# Designing an antibody against a RelE/ParE family toxin

A phenylalanine juts from a helix at this site, with an arginine one turn away. The target is a type II toxin-antitoxin system RelE/ParE family toxin from Planctomycetia, possibly a single domain of it, and the binder is an antibody Fv. Every structure and binding outcome here comes from a model, and none is measured.

Target: MKPARLHSLAQAEIVRAVAFYNDARAGLGDEFADEVEAAIARIERHPKAAPPDRNGYRKCVVGKRFPYAIFYYEYDAHVWVASVYHSSREPDAWTDRTPETGDSN

Starting design: VH: QVQLQQPGADLVRPGVSVKLSCKASGYTFTDYFMNWVKQRPGQGLEWIGMIDPALEVGRLSQKFKDKATLTVDKSSSTAYMQLSSPTSEDSAVYYCARASGSNYALAYWGQGTLVTVSA VL: DIVLTQSPASLTVSLGQRATISCRASKSLEENGLKELEWYQQKPGQPPKLLIYRVSKLASGIPARFSGSGSRTDFTLTINPVEADDVATYYCQQTLEIPFTFGGGTKLEIK

Predicted structure:
């Protein structure tokens, strides 16, 4: 089990998505947040289970209802979550996000 | 090869609701927000709203809450915007535009539909 | 609603010169690390075309003579050098808060 650490922009992406869905339908954003939390917990328990994506990153889908994925990289002591966003195939959306100081091994 | 196909023009009588279409191709329709933007002749751009095609939930600018309704048909990869009770103020070009991935930048645009509401 | 004020409304430059277009927001566009300002180019009879996203990131296929900069409430689109193909109206847009508002536009002309 490796603890997850989230890029500040990944945290911001979650907050925006929760607000969007809660405003679109009461309680829907809270359901999204629960699915993200569950997905992060699965990543922490099994960092190698999600399929590889690119540049050593892995892609974990957030629930079946939400078109979002968690993009993360496994380090020796922790897991680095670079983004939580739409599971689109556009590589430029988050690929320039680097680990914050002290998060790489 | 992302394409958003819109009819070029629609002539509308006042008070008769009109439903504008935007047919998407070249990507997975349900993976991206679809946006609608208004531009009156010689004027700037005005965001109407956006819809998540996967969940069929959307957000509208408050200005348009009683004017526009956003829907999708997943089976035909088509987004719709209905204008209720059109007036001359609704005469404009209406664009559909697809957001990019983790942000709401409008990377792909339809050619727009010119709606003309007869006086 | 966040108001975006562009200046100037109209700009005339010579070929090969630098053009600078300003966009000022009525509140900071920086929240929780997000910087959500876009620039679009629109030629007559055409839809807008995305140039810049997230303040300073070039959209796919956009030449490097376009650049964006700024922070918080003050943002700039720079075109250097200006070429004949750049005659258009330029719009900024914020995508931090719904409704996603646009600036009023800046028309660029070549003298």
């Amino acid at each position: 089990m490796k603890p997850a650490r989230l890029h500040s922009l990944a945290q911001a992406e979650i907050v925006r998505a929760v607000a969007f869905y809660n405003d679109a339908r009461a309680g829907l954003g809270d359901e999204f947040a629960d699915e993200v939390e569950a997905a992060i917990a699965r990543i922490e328990r099994h960092p190698k289970a999600a399929p590889p994506d690119r540049n050593g990153y892995r892609k974990c889908v957030v629930g079946k209802r939400f078109p979002y994925a968690i993009f993360y990289y496994e380090y020796d002591a922790h897991v680095w979550v670079a983004s939580v966003y739409h599971s689109s195939r556009e590589p430029d959306a988050w690929t320039d996000r680097t680990p914050e100081t002290g998060d790489s091994n | 090869q992302v394409q958003l196909q819109q009819p070029g023009a629609d002539l509308v009588r006042p008070g008769v609701s009109v439903k504008l279409s935007c047919k998407a191709s070249g990507y997975t329709f349900t993976d991206y927000f679809m946006n609608w933007v208004k531009q009156r002749p010689g004027q700037g751009l005005e965001w109407i709203g956006m819809i998540d095609p996967a969940l069929e939930v959307g957000r509208l600018s408050q200005k348009f809450k009683d004017k526009a309704t956003l829907t999708v048909d997943k089976s035909s990869s088509t987004a719709y915007m209905q204008l209720s009770s059109p007036t001359s103020e609704d005469s404009a070009v209406y664009y559909c535009a697809r957001a990019s991935g983790s942000n709401y930048a409008l990377a792909y645009w339809g050619q727009g539909t010119l709606v003309t509401v007869s006086a | 609603d966040i108001v975006l004020t562009q200046s100037p409304a109209s700009l005339t430059v010579s070929l090969g010169q630098r053009a600078t277009i300003s966009c000022r927001a009525s509140k900071s566009l920086e929240e929780n690390g997000l910087k959500e300002l876009e620039w679009y180019q629109q030629k007559p009879g055409q839809p807008p075309k995305l140039l810049i996203y997230r303040v300073s990131k070039l959209a796919s296929g956009i030449p490097a003579r376009f650049s964006g900069s700024g922070s918080r409430t003050d943002f700039t689109l720079t075109i250097n050098p200006v070429e004949a193909d750049d005659v258009a109206t330029y719009y900024c847009q914020q995508t931090l808060e719904i409704p996603f508002t646009f600036g009023g536009g800046t028309k660029l002309e070549i003298k």

Numbering is sequential along each chain. The starting design is the first running best.

## Step 1

What do heavy-chain Ser102Ile and Tyr108Gly do alongside light-chain Glu36Asp?

Prediction: Computed binding goes down sharply. Heavy-chain Ser102 rests against target Tyr85, and light-chain Glu36 forms a salt bridge with target Arg16. Isoleucine may crowd the former contact and the shorter aspartate may miss the latter, but the variant has no reliable pose to check.

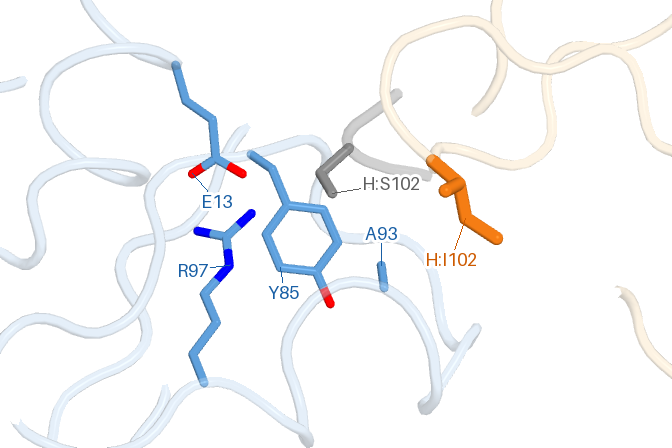
Heavy-chain Ser102Ile, overlaid on the earlier pose near target Tyr85 and Ala93, with the old side chain gray, the new orange and target residues blue. Throughout, dashed lines are the polar contacts of just the one model drawn; the text follows the consensus of the predictions, so the two can differ.

## Step 2

How do heavy-chain Asp31Glu, Asp52Glu and Arg59Met fare?

Prediction: Computed binding is about level, so the running best stays. Heavy-chain Glu31 keeps the backbone hydrogen bond to target His86. Heavy-chain Glu52 trades a hydrogen bond to target Tyr21 for packing, while Met59 gives up the salt bridge to target Asp23 but still covers target Phe20.

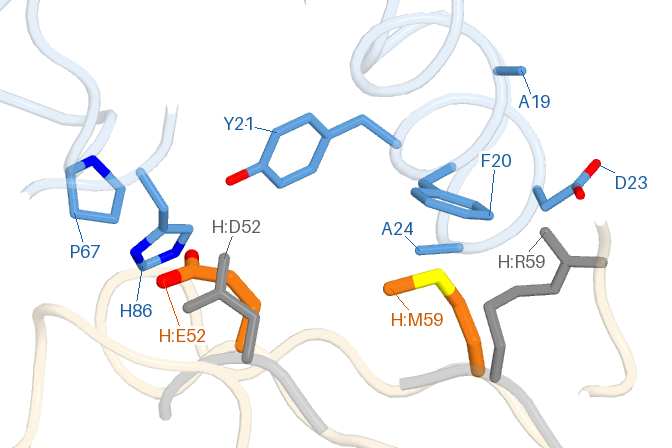
Heavy-chain Arg59Met and Asp52Glu near target Phe20, Tyr21 and Asp23.

## Step 3

What follows from heavy-chain Thr30Ser, Leu55Phe and Ser102Tyr?

Prediction: The design is predicted to bind far more weakly, with no dependable pose. Heavy-chain Leu55 already nestles against target Tyr21, Arg65 and Phe66, and Ser102 against target Tyr85. Either spot may lack room for a ring.

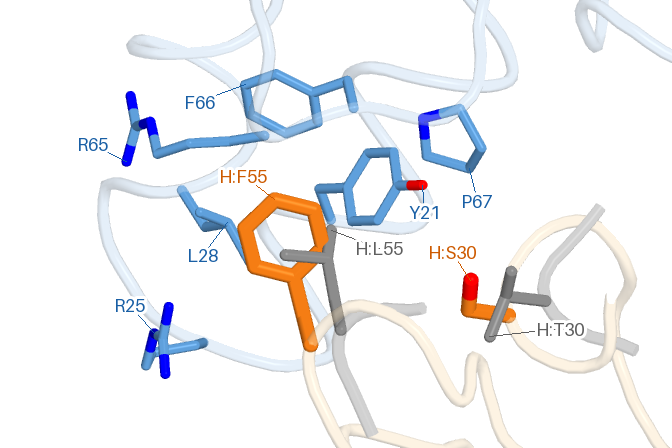
Heavy-chain Leu55Phe and Thr30Ser near target Tyr21, Phe66 and Pro67.

## Step 4

What about heavy-chain Asp52Tyr and Arg59Lys with light-chain Tyr53Arg?

Prediction: These swaps are predicted to weaken binding greatly. Lysine keeps the charge that pairs with target Asp23, but tyrosine is much bulkier than the aspartate bonded to target Tyr21. Crowding is plausible, though the variant's placement is uncertain.

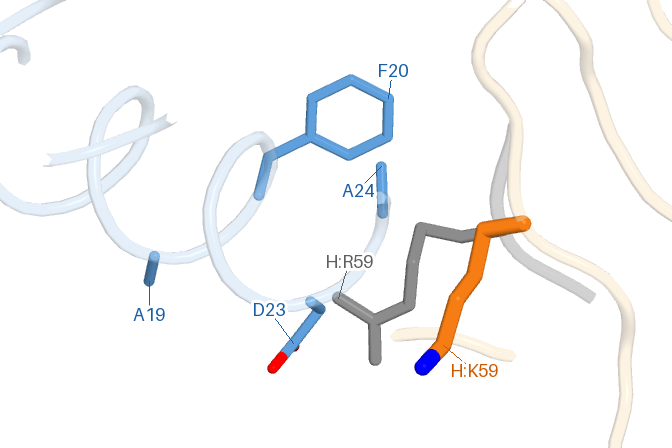
Heavy-chain Arg59Lys near target Phe20 and Asp23.

## Step 5

How does heavy-chain Phe33Gln combine with light-chain Ile98Leu?

Prediction: Computed binding falls steeply, and no convincing pose emerges. Heavy-chain Phe33 lies against target Phe20 and His86, whereas light-chain Ile98 only grazes target Phe20. Losing the aromatic ring is the likelier cause, but it is not tested alone.

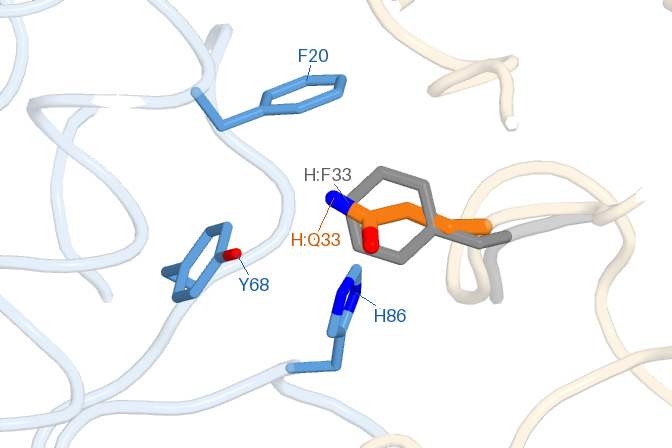
Heavy-chain Phe33Gln near target Phe20, Tyr68 and His86.

## Step 6

What comes of heavy-chain Phe33Arg and Gly101Met plus light-chain Glu36Phe?

Prediction: The variant is predicted to bind much more weakly and cannot be placed reliably. It puts a charge where a ring meets target Phe20, adds bulk near target Tyr85 and removes the acid paired with target Arg16. Any of these could hurt.

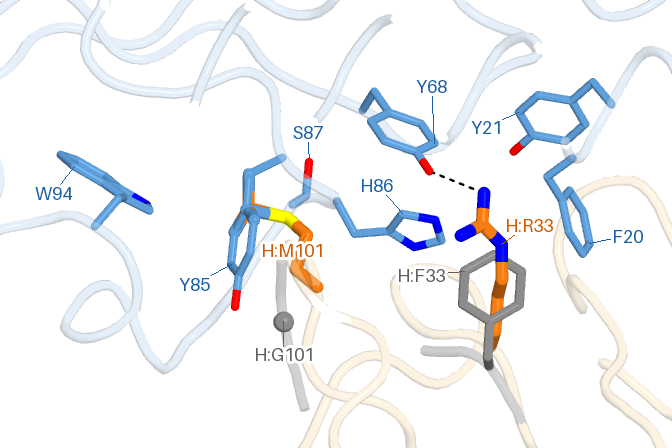
Heavy-chain Gly101Met and Phe33Arg near target Phe20, Tyr85 and His86.

## Step 7

What do heavy-chain Asp31Gln and light-chain Lys57Asn change?

Prediction: Computed binding hardly moves, and neither swap is kept. Heavy-chain Gln31 retains the backbone bond to target His86 and adds a hydrogen bond to the backbone of target Ser87. Light-chain Asn57 loses the salt bridge to target Asp96. These effects may cancel, or both may be minor.

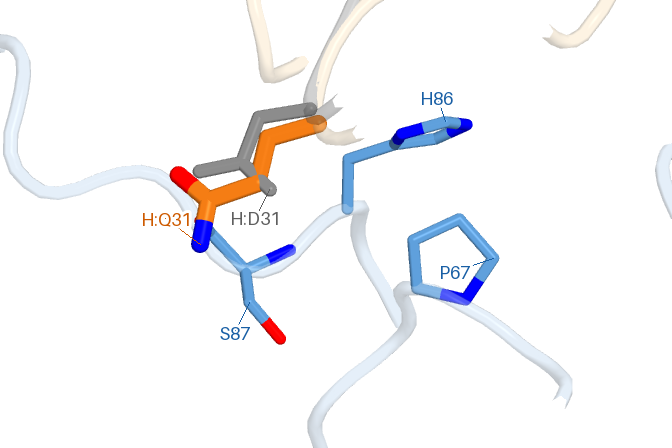
Heavy-chain Asp31Gln near target His86 and Ser87.

## Step 8

How do heavy-chain Asp31Glu, Arg59Met and Ala99Glu perform?

Prediction: The design is predicted to bind more tightly and becomes the running best. Heavy-chain Glu31 and Met59 behave much as in step 2, Glu99 brushes target His86, and heavy-chain Tyr104 gains contacts with target Phe20 and Tyr68. The difference from step 2 could come from adding Glu99, keeping Asp52, or both.

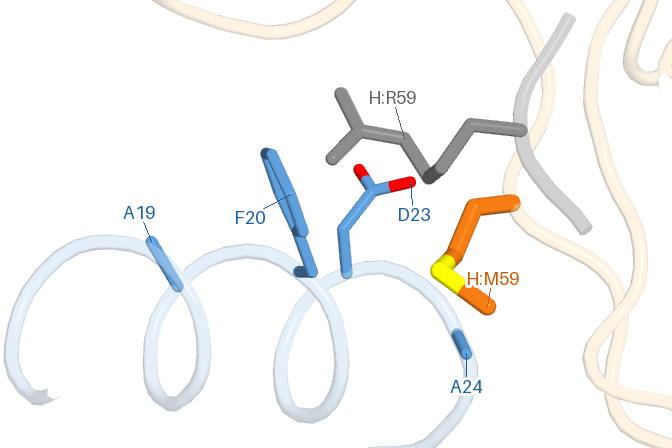
Heavy-chain Arg59Met near target Phe20, Asp23 and Ala24.

## Step 9

What happens with heavy-chain Asp52Asn and Glu99Arg and light-chain Phe100Gly?

Prediction: Computed binding drops heavily, leaving no trustworthy pose. The swaps neutralize the hydrogen-bond partner of target Tyr21, reverse a charge beside target His86 and remove a ring from target Phe20. Their separate costs are unknown.

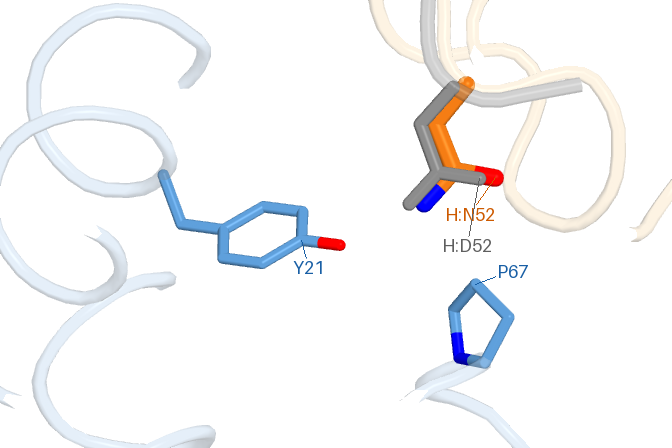
Heavy-chain Asp52Asn, overlaid on the earlier pose near target Tyr21 and Pro67.

## Step 10

Where do heavy-chain Tyr104Arg and light-chain Gly33Ser lead?

Prediction: Computed binding goes down. Heavy-chain Tyr104 lies against target Arg16, Phe20 and Tyr85 and hydrogen-bonds to target Tyr68. Arginine loses these contacts and brings a positive charge near target Arg16, which probably outweighs light-chain Ser33's new contact with target Leu9.

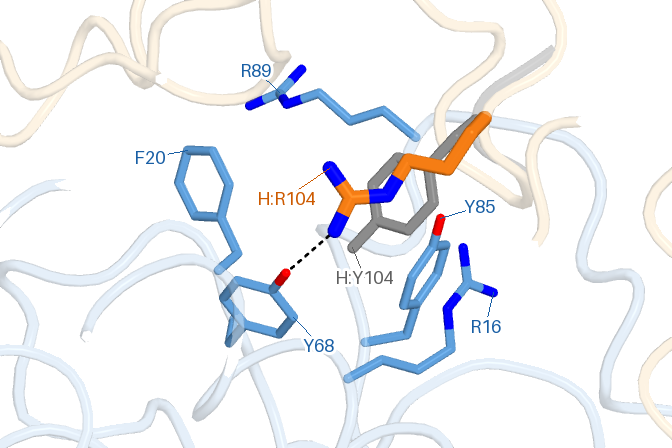
Heavy-chain Tyr104Arg near target Arg16, Phe20, Tyr68 and Tyr85.

## Step 11

What about heavy-chain Phe33Tyr with light-chain Asn32Asp and Leu96Lys?

Prediction: The set is predicted to weaken binding severely, and the pose is unresolved. The added hydroxyl may fit poorly beside target His86, or the lysine may be repelled by nearby target Arg16.

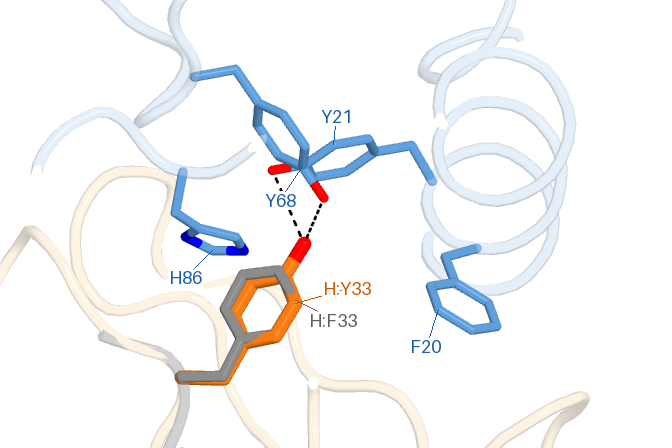
Heavy-chain Phe33Tyr near target Phe20, Tyr68 and His86.

## Step 12

How does heavy-chain Gly101Asn fare with light-chain Thr95Gln and Ile98Asn?

Prediction: Computed binding goes up substantially, giving a new running best. Heavy-chain Asn101 keeps its backbone bond with target Glu90 and adds packing there. Light-chain Gln95 supplements its backbone bond to target Arg16 with a side-chain bond, and light-chain Asn98 replaces nonpolar contact with a hydrogen bond to target Asp23. Neutral amides appear to suit these charged partners, though credit belongs to the group.

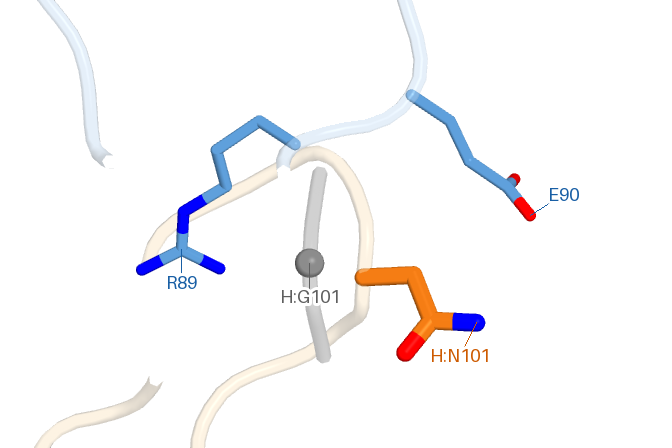
Heavy-chain Gly101Asn near target Arg89 and Glu90.

## Step 13

What do heavy-chain Gly58Tyr and Tyr104Gly do with light-chain Leu34Trp?

Prediction: The design is predicted to bind far more weakly. Light-chain Trp34 covers more of the helix, reaching target Leu9 and Glu13, while heavy-chain Tyr58 adds little. However, heavy-chain Gly104 gives up packing against target Arg16 and Tyr85, and light-chain Gln95 loses its side-chain bond to target Arg16. As in step 10, the tyrosine seems hard to spare.

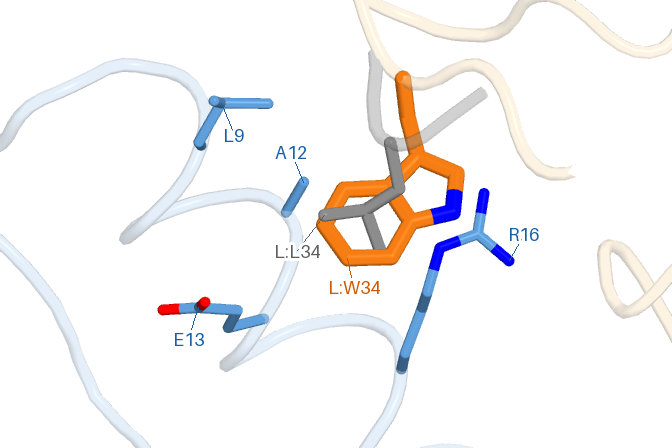
Light-chain Leu34Trp near target Leu9, Ala12, Glu13 and Arg16.

## Step 14

What results from heavy-chain Tyr32Ser and Met59Arg with light-chain Leu34Gly?

Prediction: Computed binding is essentially unchanged, so the running best stands. Heavy-chain Arg59 restores the salt bridge to target Asp23, but light-chain Asn98 loses its bond to that residue. Heavy-chain Ser32 drops the hydrogen bond to target Ser88, and light-chain Gly34 loses contact with target Ala12 and Arg16. Gains and losses may balance.

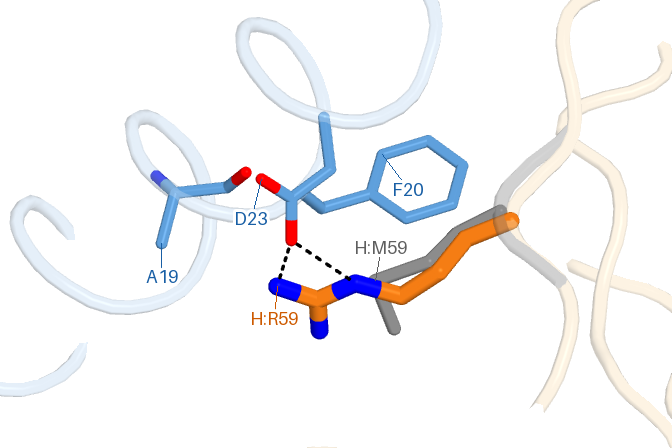
Heavy-chain Met59Arg near target Ala19, Phe20 and Asp23.

## Step 15

How do heavy-chain Glu99Thr and Asn103Thr turn out?

Prediction: The pair is predicted to weaken binding markedly. Heavy-chain Glu99 hydrogen-bonds to target His86 in the running best, and the shorter, uncharged threonine makes no lasting contact. Heavy-chain position 103 skims target Tyr85 either way. The lost acid is the clearer suspect, though a branched side chain at 103 could also disturb the loop.

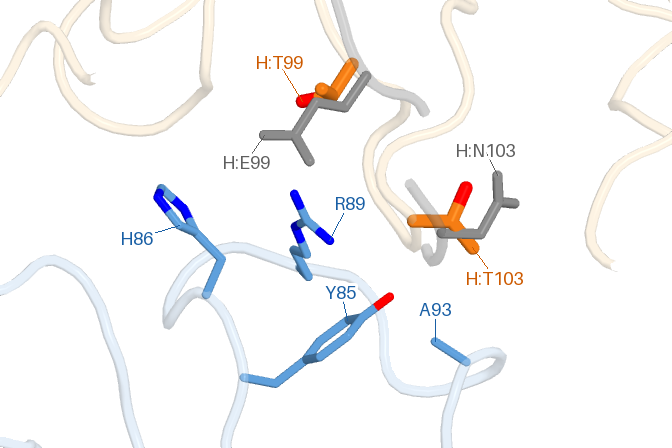
Heavy-chain Asn103Thr and Glu99Thr near target Tyr85, His86 and Arg89.

## Step 16

What does heavy-chain Tyr32Ser do alongside light-chain Gly33Leu?

Prediction: The design is predicted to bind more tightly, and both swaps are kept. Light-chain Leu33 settles against target Ser8, where glycine only grazes neighboring Leu9. Heavy-chain Ser32 gives up the bond to target Ser88, and heavy-chain Glu31 loses its backbone bond to target His86. Added packing may help, but the contacts do not fully explain the gain.

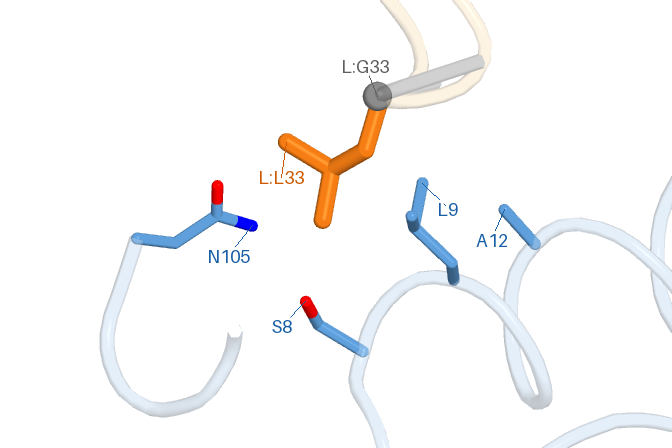
Light-chain Gly33Leu near target Ser8, Leu9 and Ala12.

## The resulting design

The step 16 design is the overall best and is predicted to bind far more tightly than the start, with a confidently modelled interface. It carries heavy-chain Asp31Glu, Tyr32Ser, Arg59Met, Ala99Glu and Gly101Asn, and light-chain Gly33Leu, Thr95Gln and Ile98Asn.

Final design: VH: QVQLQQPGADLVRPGVSVKLSCKASGYTFTESFMNWVKQRPGQGLEWIGMIDPALEVGMLSQKFKDKATLTVDKSSSTAYMQLSSPTSEDSAVYYCARESNSNYALAYWGQGTLVTVSA VL: DIVLTQSPASLTVSLGQRATISCRASKSLEENLLKELEWYQQKPGQPPKLLIYRVSKLASGIPARFSGSGSRTDFTLTINPVEADDVATYYCQQQLENPFTFGGGTKLEIK

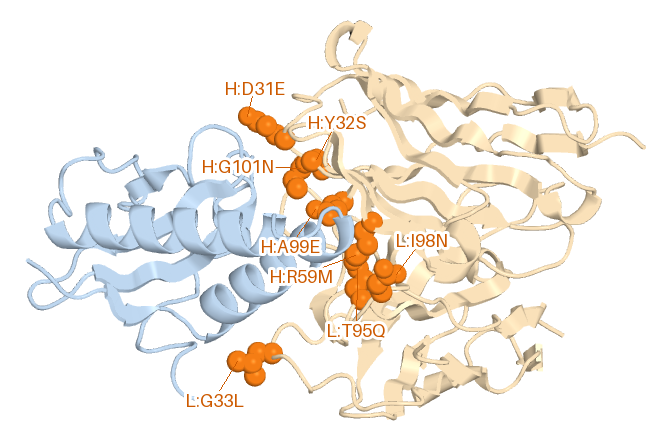
The whole final complex, with the target pale blue, the binder pale orange and side chains that differ from the start as orange spheres.

## What this target wants

The predictions favor aromatic and nonpolar cover for the target's rings. Heavy-chain Phe33 meets target Phe20, Tyr68 and His86, and heavy-chain Tyr104 lies against target Arg16 and Tyr85. Heavy-chain Leu55 and Val57 cover the patch around target Leu28, with Asp52 hydrogen-bonding to target Tyr21. Heavy-chain position 59 accommodates methionine or arginine beside target Phe20.

For the target's charged residues, the predictions favor polar partners: light-chain Gln95 for target Arg16, light-chain Asn98 for target Asp23, and heavy-chain Asn101 along target Glu90. They also favor an acid at heavy-chain 99, which finishes in a salt bridge with target Arg89. At the edge, light-chain Leu33 and Leu34 add packing along the helix.

They disfavor replacing heavy-chain Phe33, Glu99 or Tyr104, enlarging heavy-chain Ser102, and placing positive charge near target Arg16. Because every swap comes with others, these preferences remain inferences.